Designing a nanobody against a RelE/ParE family toxin

This site asks a binder to satisfy two kinds of chemistry at once: a greasy patch, rich in isoleucine, lies among acidic and basic side chains that are costly to pull out of water without a partner. The target is a type II toxin-antitoxin system RelE/ParE family toxin from Flavobacteriaceae, and the binder is a 124-residue nanobody. All structures and outcomes here are computed predictions, not measurements.

Target sequence: MSNYRISIEEDAKFDIAEGYDWYSKISEKVSDSFLVQIKKTIEYLEQDPFLFQLIYKNYRQVPVKKFPFVIIYKVETQSVKIYRVFPTKMDPSSKFKILRN

Starting nanobody: EVQLVESGGGVVQPGRSLRLSCAASGFTFSGSSMHWVRQAPGKGLEWIGNIRRRGTTKYNPSLKSLVTISRDDSTNTLYLQMNSLRAEDTAIYYCAKRSIEAILLSDDDYFDYWGKGTLVTVSS

A model of the two together, with the target as the first chain:
Amino acid sequence: MSNYRISIEEDAKFDIAEGYDWYSKISEKVSDSFLVQIKKTIEYLEQDPFLFQLIYKNYRQVPVKKFPFVIIYKVETQSVKIYRVFPTKMDPSSKFKILRN
Amino acid sequence: EVQLVESGGGVVQPGRSLRLSCAASGFTFSGSSMHWVRQAPGKGLEWIGNIRRRGTTKYNPSLKSLVTISRDDSTNTLYLQMNSLRAEDTAIYYCAKRSIEAILLSDDDYFDYWGKGTLVTVSS
């Protein structure tokens, strides 16, 4: 019942590509893991995009497991629009907490 | 906007070698994994191999000894070197890529950007 159509806005595509490129300079395994965790997070949004907290107007955010990134999105009638994939702005304690989600 | 243009095909004799080129534009070539695929007459698509952004290659096991994929990021060009060509290598050869969106939203291994293809005919 809760299958939402996912669309990825152009800015989010560039954000993901930039993160992927950065991690690929470290290793292909790390950059592959980055994409896997993004994909898993999107799968959660397809099933239930309301599980994560509103942050500003109708934007929501969801942390990417194992990586210091958040996905910023909105929910429409039967779709989820992914607007940005940001590195977290962090003090050190926030970074470690994000990695545990 | 993404454009992939293959060249270097033609008629060659069995036993000869041939190098195909794929000119790329409209995206950051150096940041992309690139693929070669072929289709023989009356047959389905056959994946040849890929090359990742740092030059790591992977090949279809049935073709591994016959082909080499390389890239030149300074000229945005992908290459396929084929050796000891046989009649069964007659096919249209395509370069292809997947977008990040296709990778993230689909479990199917298909390509959303293709070149027009270049025909290789191996004949005596």
């Amino acid at each position: 019942m809760s299958n939402y159509r996912i669309s990825i806005e152009e800015d989010a595509k560039f954000d993901i590509a930039e993160g992927y490129d950065w991690y690929s300079k470290i290793s292909e395994k790390v950059s592959d893991s980055f994409l896997v965790q993004i994909k898993k997070t999107i799968e959660y949004l397809e099933q239930d995009p309301f599980l994560f907290q509103l942050i500003y107007k109708n934007y929501r955010q969801v942390p990417v497991k194992k990586f210091p990134f958040v996905i910023i999105y909105k929910v429409e009638t039967q779709s989820v629009k992914i607007y940005r994939v940001f590195p977290t702005k962090m003090d050190p304690s926030s970074k470690f907490k994000i990695l545990r989600n | 906007e993404v454009q992939l243009v293959e060249s270097g095909g033609g008629v060659v004799q069995p036993g000869r070698s041939l190098r195909l080129s794929c000119a790329a534009s409209g995206f950051t070539f150096s940041g992309s994994s690139m693929h070669w695929v072929r289709q023989a007459p009356g047959k389905g698509l056959e994946w040849i191999g890929n090359i990742r952004r740092r030059g790591t290659t992977k090949y279809n096991p049935s073709l591994k000894s016959l082909v080499t994929i390389s890239r030149d990021d300074s000229t945005n060009t992908l290459y396929l070197q084929m050796n000891s060509l046989r009649a069964e290598d007659t096919a249209i050869y395509y370069c292809a890529k997947r977008s990040i969106e296709a990778i993230l939203l689909s479990d199917d291994d298909y390509f959303d950007y293709w070149g027009k293809g270049t025909l290789v005919t191996v004949s005596s």

Numbering is sequential along each chain, not by an antibody scheme. In the starting design, the first lead, CDR3 covers the greasy patch with Ile100, Leu104 and Leu105. In CDR2, Arg52 forms salt bridges with target Glu28 and Asp32, and Arg53 with target Asp21.

1. The first mutant combines Arg54→Ala, Glu101→Asp and Ile103→Val, and is predicted to be a looser binder than the current lead. Binder Arg54 hydrogen-bonds to the backbone of target Ser24 and Lys25, Glu101 pairs with target Lys13, and Ile103 only grazes target Lys39. The mutant cannot be placed reliably, so its contacts are unknown and no single mutation can be blamed.

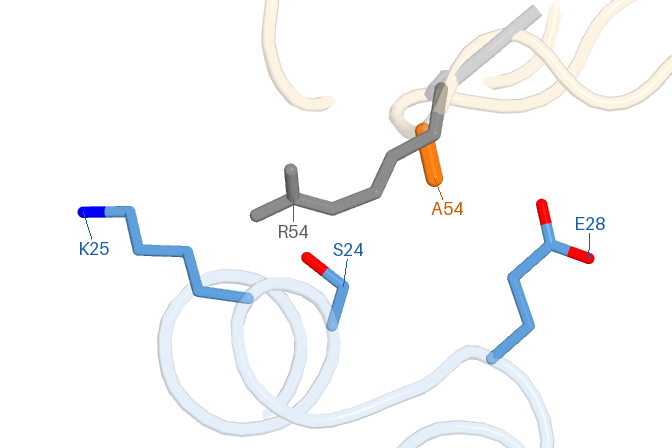
Arg54→Ala beside target Ser24, Lys25 and Glu28, with the old side chain gray, the new one orange and target residues blue. Throughout, dashed lines are the polar contacts of just the one model drawn; a bond that most other predictions lack is treated as absent in the text.

2. The binder is altered by Leu104→Ser and Leu105→Tyr, and its predicted grip loosens. In the lead, Leu104 nestles among target Ile8, Ile16, Ile38, Lys39 and Ile42, while Leu105 covers target Ile6, Ile8 and Ile42. No dependable binding geometry emerges; a small polar serine and a bulky tyrosine plausibly match this aliphatic surface poorly.

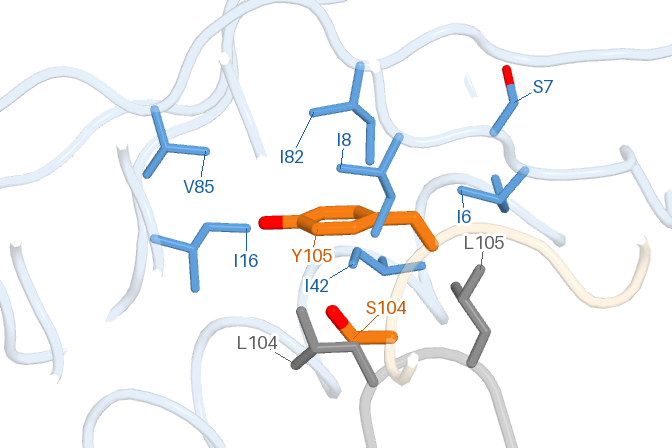
Leu104→Ser and Leu105→Tyr, overlaid on the lead's pose, near target Ile6, Ile8, Ile16 and Ile42.

3. With Arg53→Tyr, Glu101→Asp and Leu105→Phe, predicted binding goes down. Tyrosine cannot reproduce Arg53's salt bridge to target Asp21, aspartate has less reach toward target Lys13, and phenylalanine presents a flat ring to the target's isoleucines. Any of these could matter, but the mutant's placement is too uncertain to tell.

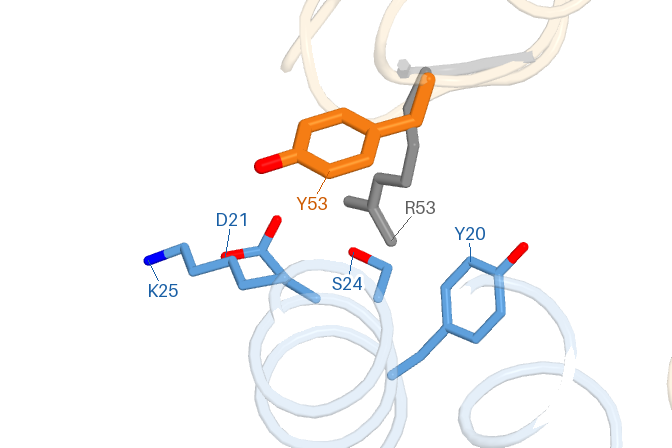
Arg53→Tyr, overlaid on the lead's pose, near target Tyr20, Asp21 and Ser24.

4. Once Leu104→Met is made, the nanobody is expected to bind more loosely. Methionine keeps the position hydrophobic, yet no well-defined complex results. Since this mutation stands alone, it suggests that the pocket around target Ile16 and Ile38 prefers leucine's compact, branched shape to a longer, flexible chain.

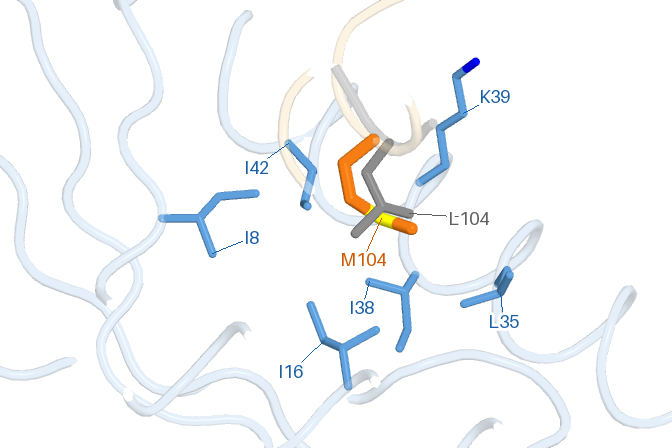
Leu104→Met among target Ile8, Ile16, Ile38 and Ile42.

5. For Arg53→Gln with Ile100→Trp, binding is expected to fall. Glutamine lacks the charge that pairs with target Asp21, and tryptophan may be too large where Ile100 rests against target Ile16 and Ala17. Without a trustworthy structure, both explanations remain inferences.

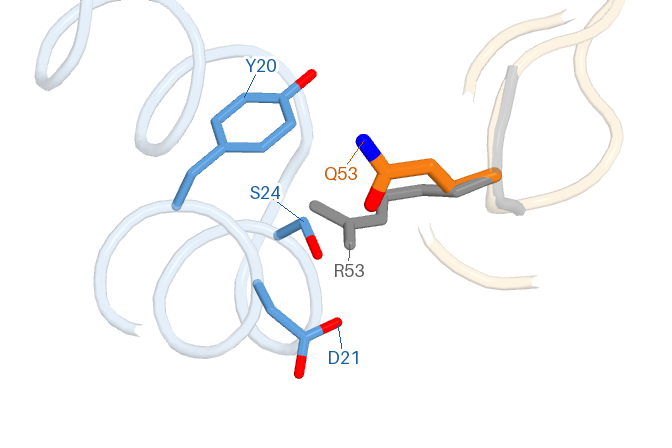
Arg53→Gln, superimposed on the lead's pose, beside target Tyr20, Asp21 and Ser24.

6. Computed binding after Leu104→Asp and Ser106→Asp is worse than that of the current lead. Binder Ser106 hydrogen-bonds to target Lys39 through its backbone, which aspartate could also do. Burying a charge among the target's isoleucines makes position 104 the likelier problem, although the mutations are not separated and the new contacts are unresolved.

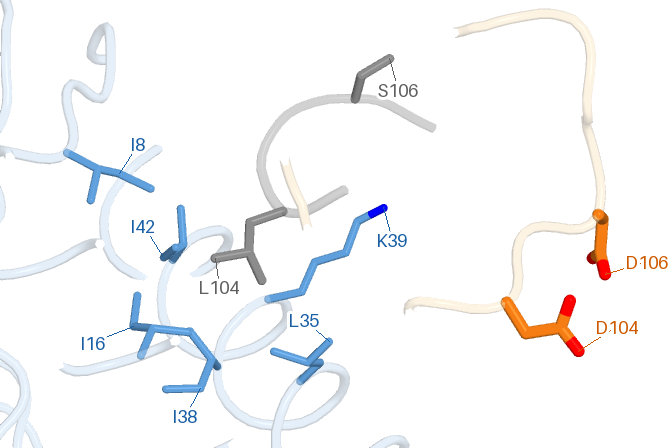
Leu104→Asp and Ser106→Asp, overlaid on the lead's pose, near target Ile38, Lys39 and Ile42.

7. Arg52→Tyr and Leu104→Asp are evaluated together, giving a looser predicted binder than the current lead. Aspartate again replaces a leucine in greasy surroundings, while tyrosine removes the charge facing target Glu28 and Asp32. The mutant has no clear placement, perhaps because both loops are disturbed.

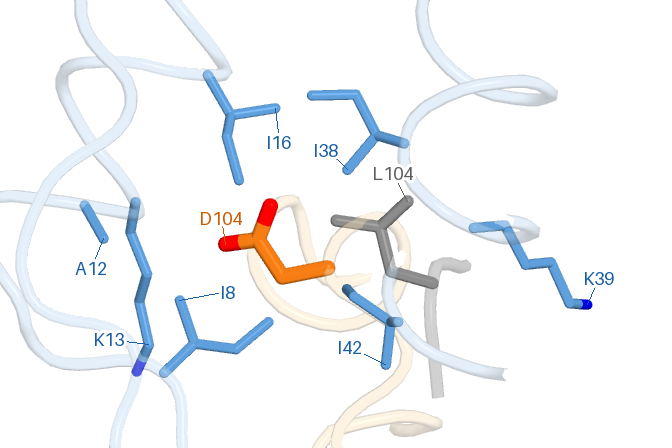
Leu104→Asp, superimposed on the lead's pose, near target Ile8, Ile16 and Ile38.

8. The binder is altered by Arg54→Ser and Ser106→Gln, and its predicted grip tightens. Where Arg54 reaches the backbone of target Ser24 and Lys25, the short Ser54 sits against target Glu28, hydrogen-bonding through both backbone and hydroxyl. Gln106 keeps the backbone bond to target Lys39. Binder Asp107 loses its salt bridge to that lysine but also escapes the like charge of target Glu43. Serine's fit to the carboxylate may explain the gain, though neither mutation is isolated. This mutant becomes the current lead.

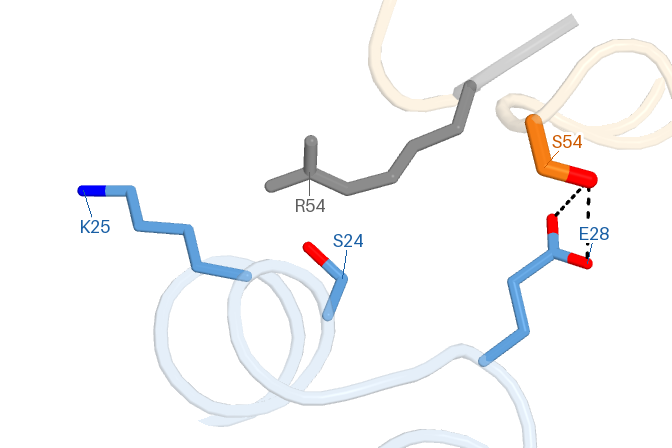
Arg54→Ser beside target Ser24, Lys25 and Glu28.

9. With Arg52→Gly and Ser54→Arg, predicted binding goes down sharply. Both replaced side chains engage target Glu28 in the lead, and glycine offers nothing to target Asp32 either. Dismantling this polar cluster may be why no credible complex is found.

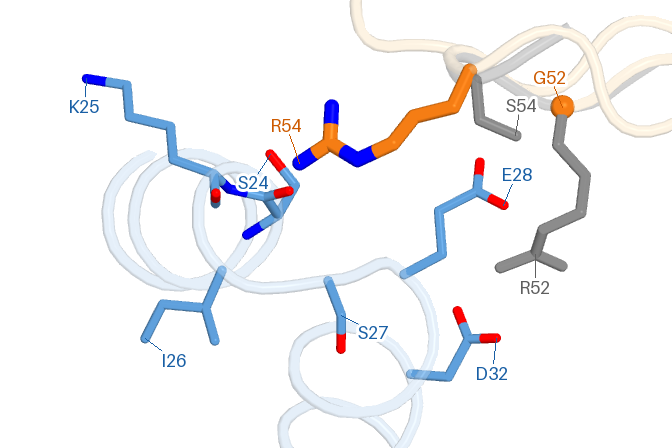
Arg52→Gly and Ser54→Arg, overlaid on the lead's pose, near target Glu28 and Asp32.

10. Once Arg52→Asn, Ser54→Tyr and Thr56→Ser are made, the nanobody is expected to bind far more loosely. Binder Thr56 only brushes target Glu28, so the lost charge at 52 or the added bulk at 54 seems more important. The mutant's contacts are too uncertain to confirm this.

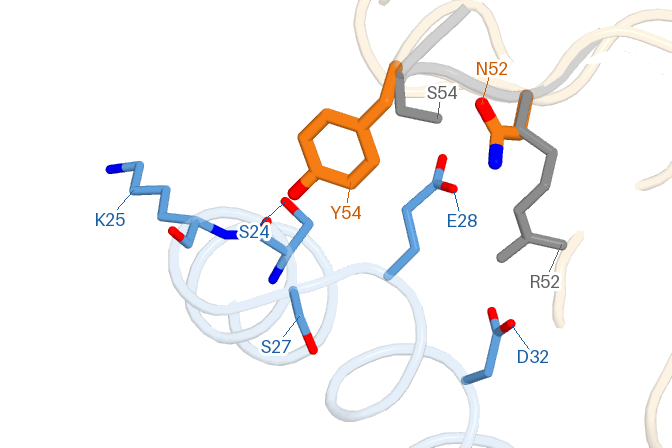
Arg52→Asn and Ser54→Tyr, superimposed on the lead's pose, near target Ser24, Glu28 and Asp32.

11. For Arg53→His, binding is expected to fall steeply. The lead's arginine pairs with target Asp21 and hydrogen-bonds to target Ser24, whereas the mutant has no reliable binding mode. Histidine is shorter and mostly neutral, so this lone mutation suggests that reach, charge or both matter here.

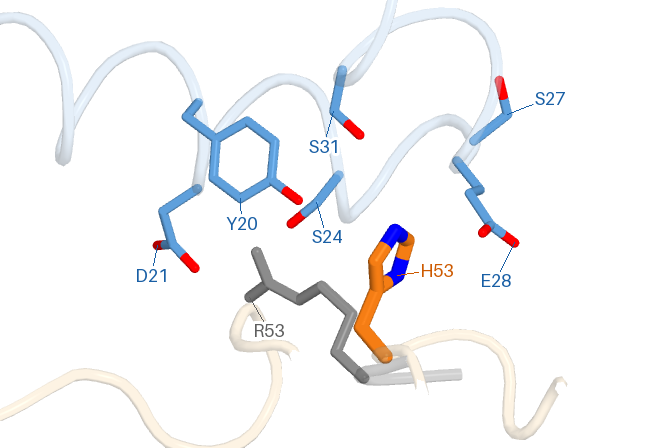
Arg53→His near target Tyr20, Asp21 and Ser24.

12. Computed binding after Ser54→Arg, Gln106→Ser and Asp109→Asn is worse than that of the current lead. The first two restore the starting residues, giving up the serine that engages target Glu28, while binder Asp109 has no lasting contact with the target. The new geometry is unresolved, but the outcome agrees with mutant 8.

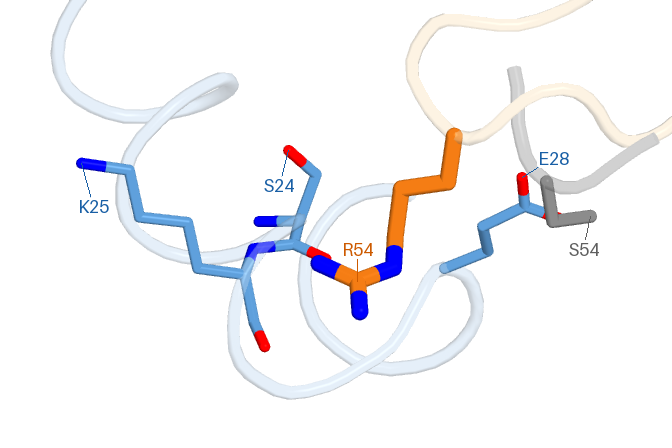
Ser54→Arg beside target Ser24, Lys25 and Glu28.

13. Leu104→Gln is evaluated alone, and gives a far looser predicted binder than the current lead. Glutamine is close to leucine in size, but its amide would find few hydrogen-bond partners among the target's isoleucines. That probably explains why the mutant finds no convincing fit.

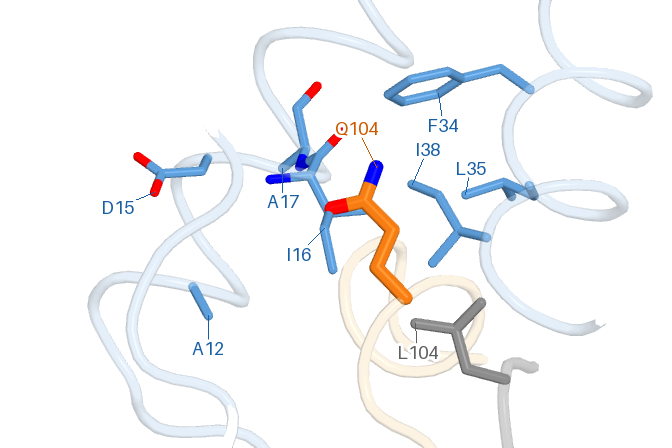
Leu104→Gln, overlaid on the lead's pose, near target Ile16, Leu35 and Ile38.

14. The binder is altered by Arg52→Lys, Ser54→Thr and Leu104→Val, and its predicted grip loosens greatly. Each keeps its chemical class but changes shape. Lysine lacks arginine's broad head for spanning target Glu28 and Asp32, threonine adds a methyl group, and valine reaches less deeply into the pocket. No settled structure shows which matters most.

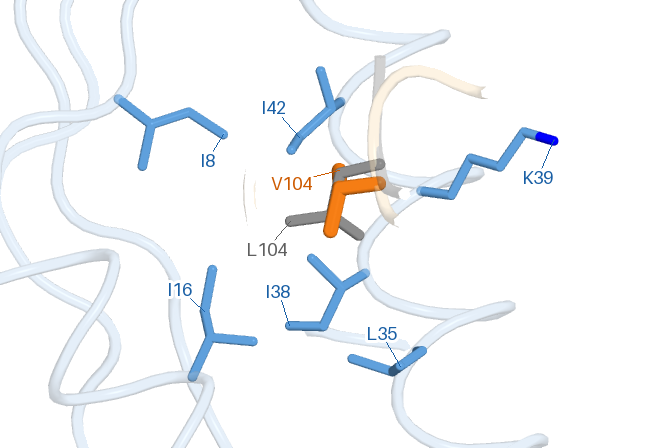
Leu104→Val among target Ile8, Ile16, Ile38 and Ile42.

15. With Ser33→Asp in CDR1, predicted binding goes up. Ser33 makes no persistent target contact, and Asp33 lies near the like charge of target Glu28, so direct contacts do not explain the gain. It may come through binder Arg53, which trades its salt bridge to target Asp21 and its packing against Ser24 for hydrogen bonds to target Tyr20, Ser31 and the Glu28 backbone. Binder Ser54 stops packing against Glu28 but keeps its hydrogen bonds. The mutation is carried forward in the current lead.

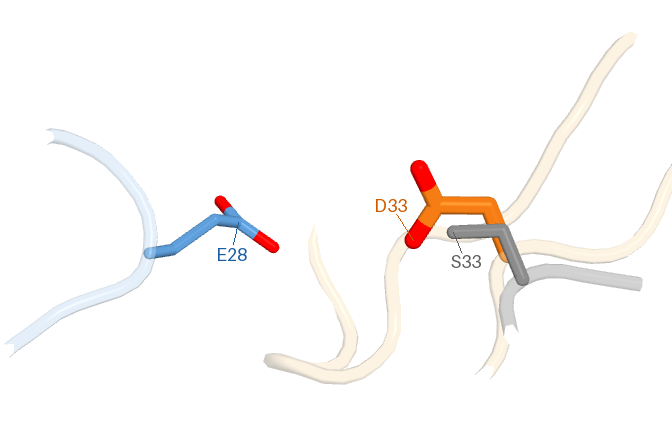
Ser33→Asp near target Glu28.

16. Once Ser54→Gln, Glu101→Trp and Leu104→Ile are made, the nanobody is expected to bind much more loosely. Glutamine may crowd target Glu28, tryptophan cannot form the salt bridge to target Lys13, and isoleucine moves a branch within the hydrophobic pocket. With the complex poorly defined, these effects cannot be untangled.

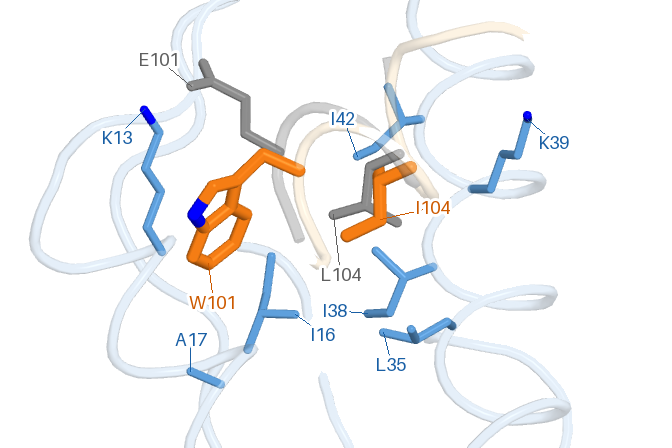
Glu101→Trp and Leu104→Ile near target Lys13, Ile16 and Ile38.

17. For Gly31→Lys, Ile100→Leu and Gln106→Tyr, binding is expected to rise. Gly31 merely skims target Tyr20, whereas Lys31 reaches target Asp21 and forms a salt bridge. Position 100 shifts its packing from target Ile16, Ala17 and Tyr20 to Lys13, Ile16 and Leu35, and Tyr106 retains the backbone bond to target Lys39. Binder Arg53 returns to Asp21, releasing Tyr20 and the Glu28 backbone; binder Arg52 now hydrogen-bonds to Tyr20, and binder Asp33 no longer sits close to Glu28. Better charge pairing plausibly helps, but the credit belongs to the set, and all three mutations are kept.

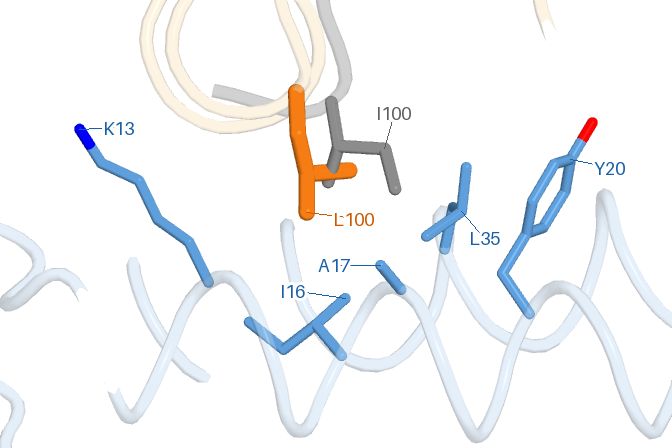
Ile100→Leu among target Lys13, Ile16, Ala17, Tyr20 and Leu35.

The best design overall carries Gly31→Lys, Ser33→Asp, Arg54→Ser, Ile100→Leu and Ser106→Tyr. It is predicted to bind far better than the start, and its interface is modelled with confidence.

Final nanobody: EVQLVESGGGVVQPGRSLRLSCAASGFTFSKSDMHWVRQAPGKGLEWIGNIRRSGTTKYNPSLKSLVTISRDDSTNTLYLQMNSLRAEDTAIYYCAKRSLEAILLYDDDYFDYWGKGTLVTVSS

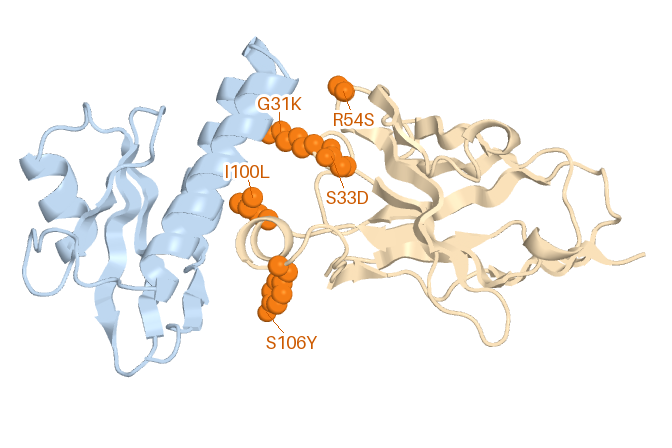
The final complex, with the target pale blue, the nanobody pale orange and side chains that differ from the start as orange spheres.

Against this target, the predictions favor aliphatic CDR3 side chains over the isoleucine patch, with leucines at binder positions 100, 104 and 105. The evidence is clearest at 104, where methionine and glutamine each lower predicted binding alone. At the patch's edges, binder Glu101 pairs with target Lys13, while target Lys39 is held by the loop's backbone, which may be why position 106 accepts serine, glutamine or tyrosine.

Facing target Asp21, Glu28 and Asp32, the predictions favor long, positive side chains, as in binder Lys31, Arg52 and Arg53, with a small hydrogen-bonding serine at 54 and an aspartate at 33 that appears to act indirectly. They disfavor polar or reshaped side chains at 104 and histidine at 53. On the less direct evidence of combined mutations, they also disfavor replacing Arg52 or Glu101, enlarging Ser54, or putting aromatic rings at 100 and 105.